A tryptophan on one of the target's strands stands out at this site, where side chains of the starting binder gather around it. The target is a DUF3224 domain-containing protein from Pseudoclavibacter, possibly just one domain of it.

Target sequence: MRAESSFTIEAWDANGRAVGIETAAPLGGAFIVRAISGGDIEGRSEVLFAGAFNEKHGSGTYVAIDAFEGSIAGRTGTLAFWHANTVARGRPAAGGGVLHVVPDSGTGELTGASGTGEIIARGDDHTLVLQIEFDGADDVEIDGEVFAGEVEAGSSKSEA

Starting 64-residue minibinder: ELDLDKKTPEEIAQIVKDLAEKNGYYFSPKSPLRLKEKNPGMSNKDYMFMVRGFYTQYGFDPLR

In silico complex, binder last:
């Protein structure tokens, strides 16, 4: 399923340890907090953000891992996802950006979440898009029964 | 060659927006300015690092 919301960055802290190795694209980092609202995703994430940017050539890569707490399409819990993108001399690198849910990172109603996504520019805010699945539709076993190609989500036992 | 060291966060955000649009990309100046507003102690070096992170996330670099 597709879920999307806008987000803003509400907090920032510098990386606590300086990077001593200098490349032509100096490595930096930050701790960030996102506030996520206004759509299918409501909550916050705490983020370890890293980037290496070559100012002269307009090239660079960022990577980030988010720890999310809140709801996605009415499912409440926590989830981790990581994402990255690369620019080469001002232009998108081949393949574009990536976002992946960290396997088995879901808790509560987000247990069994997997998927992909992206971060896009839309209006005045960043937009988070998730393409997310829960505990594969084929693997739900309720009362010892397995239903091929169908999930009846009456389960109340997923918690944590 | 842009001399960003002597510019305000507002000037930097506007320059990035204008150059992005000139190259067919969207970049809202409100996102980096909100970040600076919430973090007034952020140095210009750290501000620029995050601005580069923002547009790299979107897949372009308007500053070449």
């Amino acid at each position: 399923m597709r879920a999307e919301s806008s987000f803003t960055i509400e907090a920032w802290d510098a990386n606590g340890r300086a990077v001593g190795i200098e490349t032509a694209a100096p490595l930096g980092g930050a701790f960030i907090v996102r506030a996520i609202s206004g759509g299918d995703i409501e909550g916050r994430s705490e983020v370890l953000f890293a980037g290496a940017f070559n100012e002269k050539h307009g090239s660079g890569t960022y990577v980030a891992i988010d720890a999310f707490e809140g709801s996605i399409a009415g499912r409440t819990g926590t989830l981790a996802f990581w994402h990255a993108n690369t620019v080469a001399r001002g232009r998108p690198a081949a393949g574009g950006g990536v976002l992946h849910v960290v396997p088995d990172s879901g808790t509560g109603e987000l247990t069994g979440a997997s998927g992909t996504g992206e971060i896009i520019a839309r209006g005045d805010d960043h937009t988070l898009v998730l393409q997310i699945e829960f505990d594969g539709a084929d693997d739900v076993e309720i009362d010892g029964e397995v239903f091929a190609g169908e999930v009846e989500a009456g389960s109340s036992k997923s918690e944590a | 060659e842009l001399d960003l060291d002597k510019k305000t966060p507002e000037e930097i955000a506007q320059i990035v927006k204008d150059l992005a649009e000139k190259n067919g990309y969207y970049f809202s100046p409100k996102s980096p300015l909100r970040l600076k507003e919430k973090n007034p102690g952020m140095s210009n070096k750290d501000y620029m690092f995050m601005v580069r992170g923002f547009y790299t996330q979107y897949g372009f670099d308007p500053l070449r």

Every structure and outcome here is a prediction, with no laboratory measurement of affinity behind it.

Initially, the binder's third helix lies against target Trp12, Phe49, Phe53 and Tyr62, while its second helix meets target Ile9, Trp12 and Asp124. Each variant is made from and compared with the baseline, the best design so far.

What does Y25S+M42R do to the starting design?

Result: Predicted affinity falls sharply, and the variant is dropped. Both positions lie in binder loops, where Tyr25 grazes target Pro92 and Met42 rests on target Trp12. The variant has no reliable pose, so a penalty for placing charge beside the tryptophan is only a possibility.

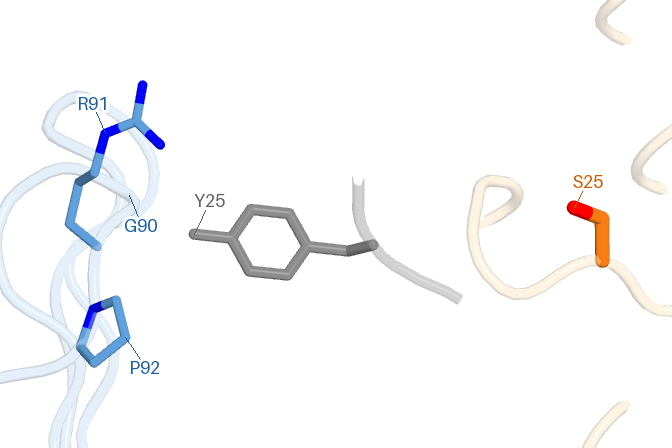
Y25S overlaid on the earlier pose near target Gly90, Arg91 and Pro92, with the old side chain gray, the new one orange and target residues blue. Each close-up shows one of several predicted models, with close polar atoms joined by dashes; some don't hold up in repeat predictions, and the text doesn't count them.

How does Q57M+D61E fare?

Result: It scores far above the starting design and becomes the baseline. In the third helix, Gln57 hydrogen-bonds to target Asn85 and His126, whereas Met57 nestles among target Trp12, Phe49 and Tyr62, a plausible home for a flexible nonpolar chain. Loop residue 61 trades a backbone hydrogen bond with target Gly90 for a bond to target Gly123. The whole binder also shifts, and neither mutation can take sole credit.

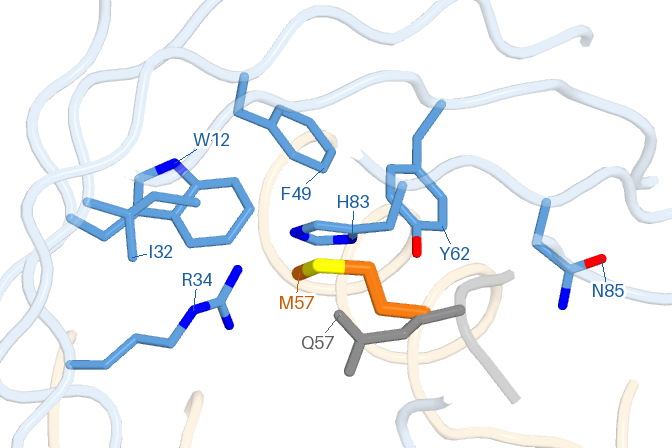
Q57M among target Trp12, Phe49, Tyr62 and Asn85.

What follows from R52Q+M57Q in the third helix?

Result: Predicted affinity holds about level, so the baseline stays. Gln52 keeps the arginine's contacts with target Phe53 and Glu55. Gln57 loses target Trp12 but hydrogen-bonds to target Arg34, which may compensate. This cautions against attributing the previous gain to methionine alone.

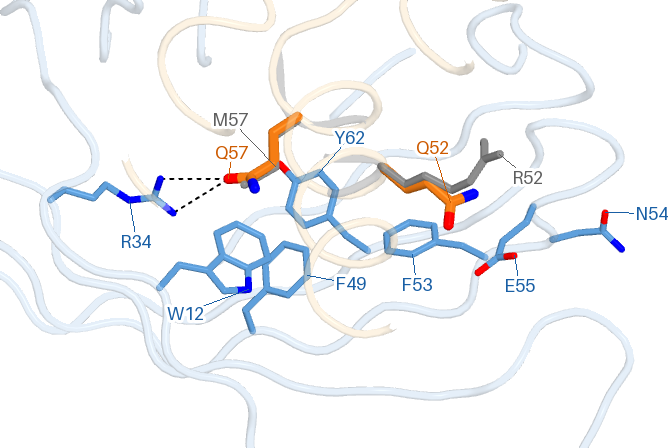
R52Q+M57Q with target Trp12, Arg34, Phe53 and Glu55.

Where does T56W+F60L land?

Result: Far below the baseline, and it is discarded. On the third helix, Trp56 reaches target Gly58 through Gly60 but gives up the threonine's contacts with target Tyr62 and Asn85. In the following loop, Leu60 keeps target Val87 and loses Pro92. Binder Tyr55 also loses its hydrogen bond to target Gly90, suggesting that the bulky indole or the lost phenyl ring unsettles this region.

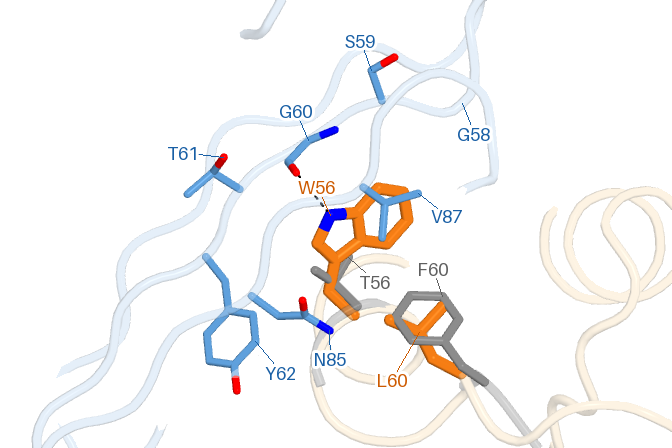
T56W+F60L with target Gly60, Tyr62, Asn85 and Val87.

What is the effect of K30S+R34K in the second helix?

Result: The variant roughly ties with the baseline, which remains. Ser30 only brushes target Asp124, where the lysine packs, and Lys34 drops the arginine's hydrogen bond to the backbone of target Ile9. These contacts seem dispensable, though new ones to target Glu55 and Ala121 may offset their loss.

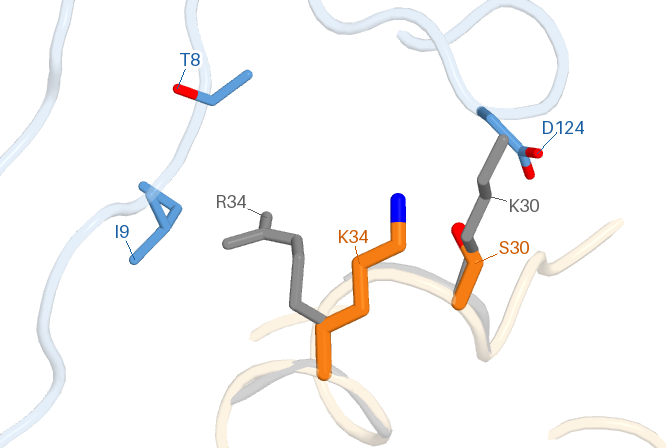
K30S+R34K beside target Thr8, Ile9 and Asp124.

And S31T+L35V, in the same helix?

Result: Predicted affinity falls, and neither mutation is kept. Thr31, like the serine, makes only glancing contact. Leu35 spans target Ile9 and Ala11, but the shorter valine reaches only Ile9, and binder Arg34 loses its hydrogen bond. Thinner coverage of this strand may be the cost.

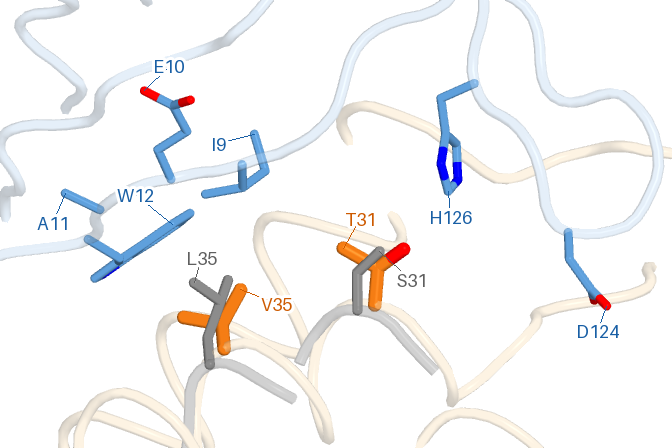
S31T+L35V near target Ile9, Ala11 and His126.

How does R34K+Y55G compare?

Result: It scores far below the baseline and is set aside. Lys34 again has no stable partner. In the third helix, Gly55 loses the tyrosine's packing and hydrogen bond at target Gly90. Since R34K is tolerated alongside K30S, suspicion rests on glycine, which removes a side chain and tends to destabilize helices.

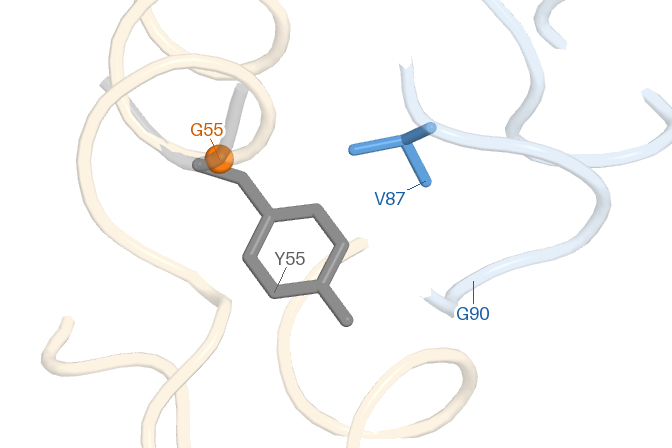
Y55G beside target Val87 and Gly90.

What happens with M50L+M57I?

Result: A steep fall in predicted affinity leaves the baseline in place. Both third-helix methionines touch target Trp12, and Met57 also meets target Phe49 and Tyr62. Branched replacements may fit poorly among these rings, but the variant cannot be placed reliably enough to tell.

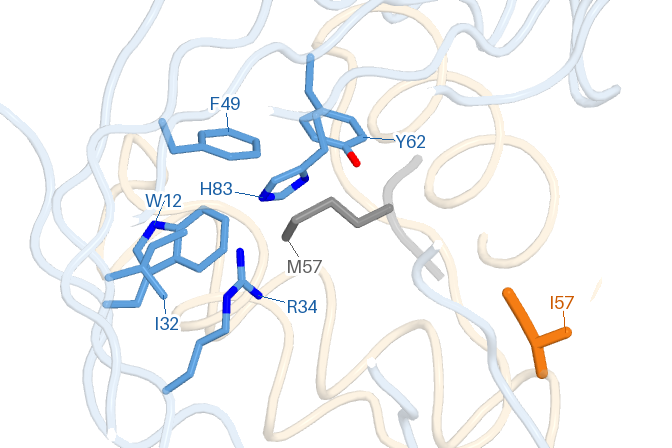
M57I overlaid on the earlier pose among target Trp12, Phe49 and Tyr62.

What does K30L+R52I bring?

Result: Predicted affinity is essentially unchanged, and the pair is not adopted. Leu30 still lies against target Asp124, and Ile52 against target Phe53 and Glu55. Despite their acidic neighbors, neither binder position appears to need a positive charge.

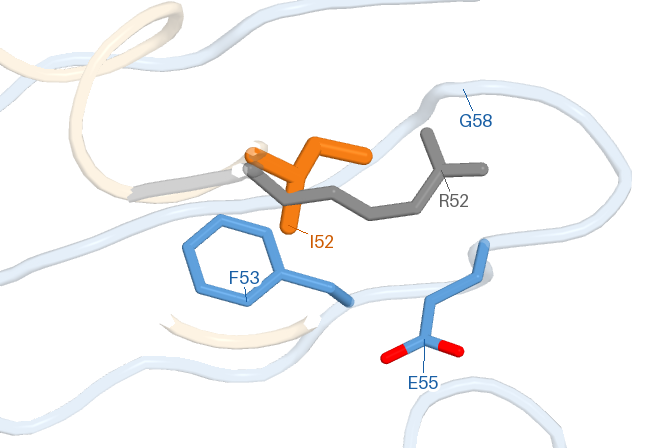
R52I with target Phe53, Glu55 and Gly58.

What comes of N23F+Y58A?

Result: It scores far below the baseline and is rejected. In the first helix, Phe23 loses the asparagine's hydrogen bond to target Arg91 and meets target His57, Gly58 and Arg89 as the binder shifts. Loop residue Ala58 abandons the tyrosine's contacts with target Phe7, Arg34, Ile119 and His126, probably leaving that patch underfilled.

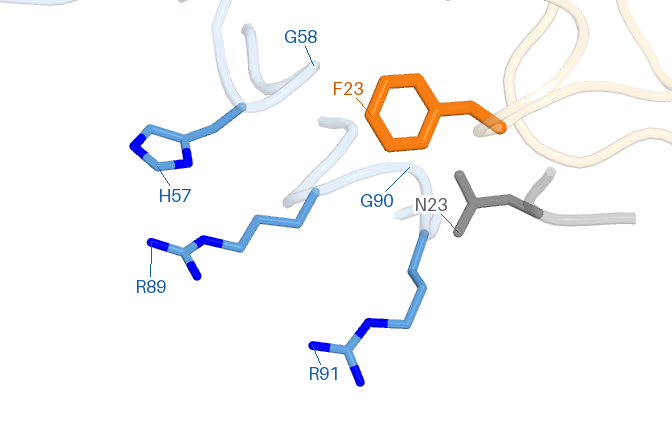
N23F near target His57, Gly58, Arg89 and Arg91.

How does the design respond to L35F+R52N?

Result: Predicted affinity falls a long way, so the baseline stands. Phe35 leaves target Ile9 for Trp12 while keeping Ala11, and Asn52 retains target Phe53 and hydrogen-bonds to Glu55. Binder Arg34 also loses its bond to target Ile9, and binder Thr56 its packing against target Asn85. An oversized ring or asparagine's poor helix propensity could be responsible.

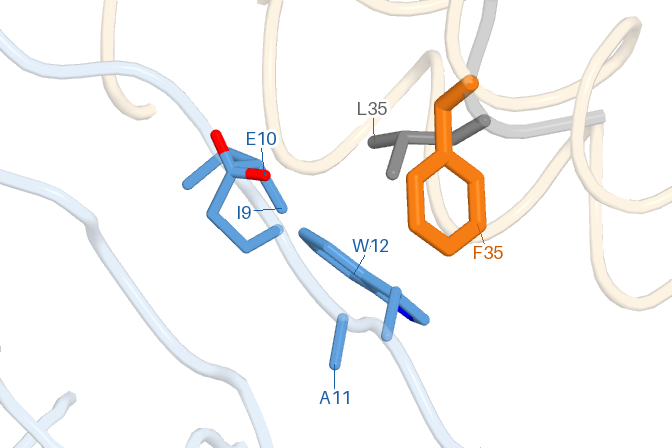
L35F beside target Ile9, Ala11 and Trp12.

Where does F49E+Y55N stand?

Result: Far below the baseline, which is retained. On the third helix, binder Phe49 covers target Trp12, Gly28, Gly29, Phe49, Gly51 and Phe53, while Tyr55 meets target Gly90. No dependable pose emerges for the variant, but burying a carboxylate on that nonpolar surface is likely costly.

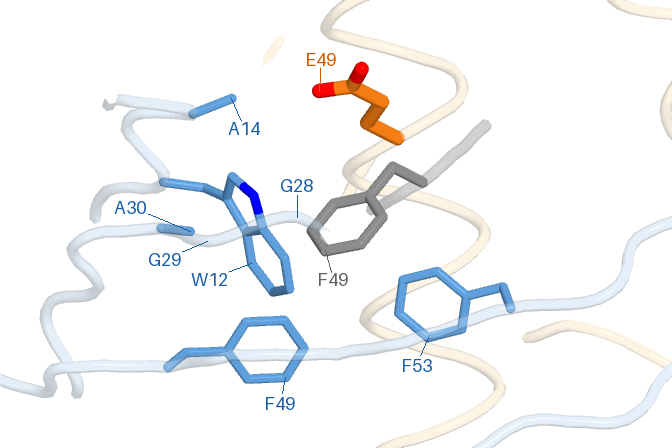
F49E with target Gly28, Gly29, Phe49 and Phe53.

What about D46Y+R52F, also in the third helix?

Result: Predicted affinity rises, making this the new baseline. Asp46 touches only target Ala14, whereas Tyr46 adds packing against target Trp12 and hydrogen bonds to Trp12 and the Gly29 backbone. Phe52 keeps target Phe53 and Glu55 and extends to Gly58 and Ser59. Either ring, or both, may help by covering more surface.

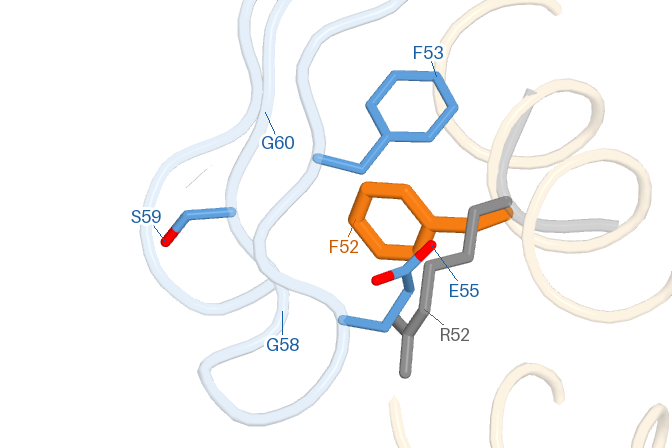
R52F with target Phe53, Glu55, Gly58 and Ser59.

How does S31E+Y58M turn out?

Result: It scores above the baseline and replaces it. Where the serine hardly reaches the target, Glu31 lies against target Ile9 and hydrogen-bonds to its backbone. Met58 keeps target Phe7 and His126, exchanges target Ile119 and Arg34 for Ile9, and forms a backbone hydrogen bond to His126. Closer engagement of the strand bearing Ile9 may explain the joint gain.

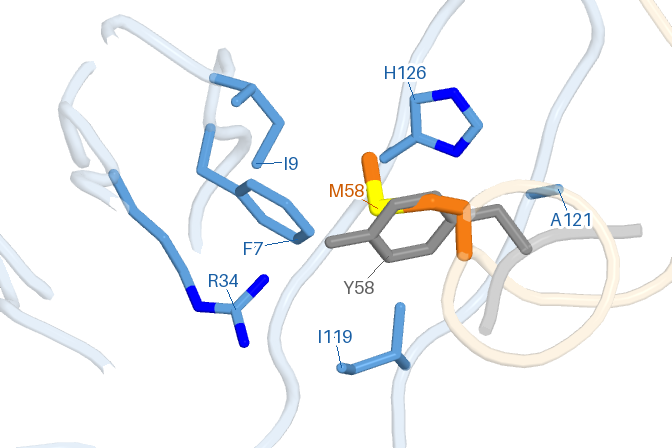
Y58M among target Phe7, Ile9 and His126.

What does Y46V+M50F do?

Result: Predicted affinity falls, and the variant is dropped. Val46 merely skims target Ala14, losing the tyrosine's hydrogen bonds to target Trp12 and Gly29. Phe50 touches target Trp12 as methionine does, so the missing tyrosine is the likelier cause, though it is not isolated.

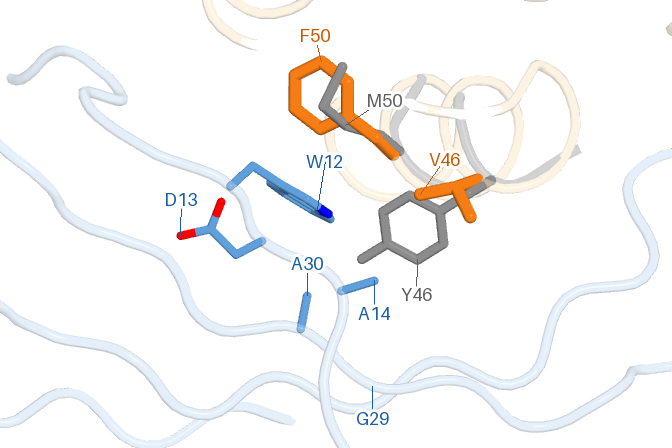
Y46V+M50F near target Trp12, Ala14 and Gly29.

How does F52M+M57Q perform?

Result: It scores below the baseline and is not kept. Met52 loses target Glu55 and Ser59. Gln57 again bonds to target Arg34 but gives up target Trp12, Ile32 and Phe49. Reduced packing at either position could matter, although glutamine at 57 is tolerated in an earlier background.

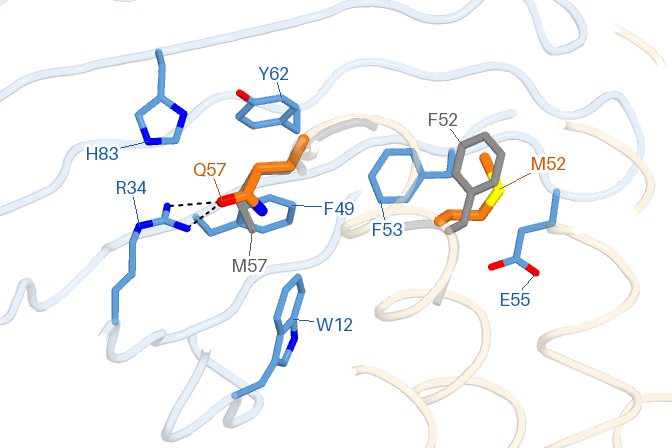
F52M+M57Q with target Trp12, Arg34, Phe53 and Tyr62.

What is the outcome of Y55L+T56I?

Result: Predicted affinity stays about the same, and the baseline holds. Leu55 loses the tyrosine's grip on target Gly90, while Ile56 keeps the threonine's partners and adds target Gly60, Thr61, Asn85 and Thr86. The loss and gain may cancel.

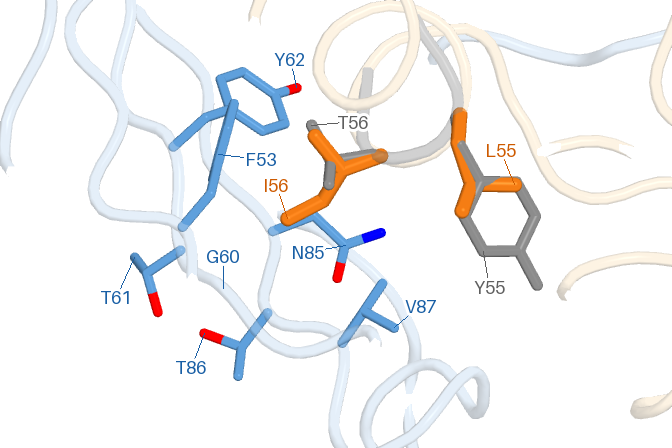
Y55L+T56I with target Phe53, Tyr62, Asn85 and Val87.

The best design overall carries S31E+D46Y+R52F+Q57M+Y58M+D61E and scores far above the start, with a confidently predicted interface.

Final sequence: ELDLDKKTPEEIAQIVKDLAEKNGYYFSPKEPLRLKEKNPGMSNKYYMFMVFGFYTMMGFEPLR

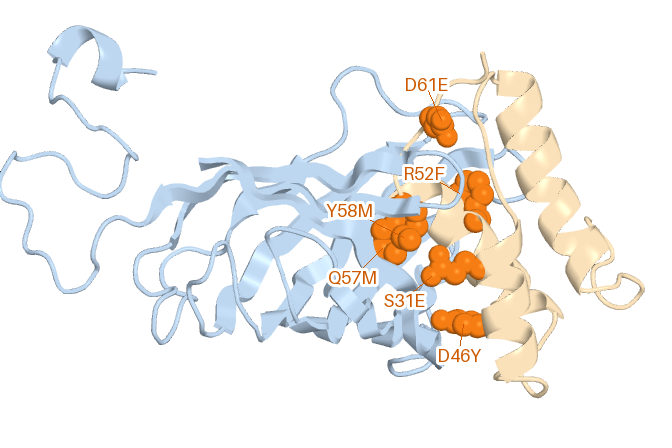
The final complex, with the target pale blue, the binder pale orange and side chains that differ from the start as orange spheres.

The predictions favor a binder whose third helix presents a broad, mostly nonpolar face. Binder Phe49 covers the target's glycine-rich strand surface, Tyr46 and Met50 meet target Trp12, and flexible Met57 fits among the target's aromatic rings. Binder position 52 needs no charge and accepts several side chains, with phenylalanine in the best design. Around this core, the favored binder has Glu31, Leu35 and Met58 against target Ile9, a modest side chain such as threonine or isoleucine at 56, and Phe60 and Glu61 reaching the target's loops.

Because the mutations come in pairs, individual preferences remain inferences. The predictions argue against charge at binder positions 42 and 49, branching at 50 and 57 together, tryptophan at 56, valine or phenylalanine at 35, and cutting back to valine at 46, glycine at 55 or alanine at 58.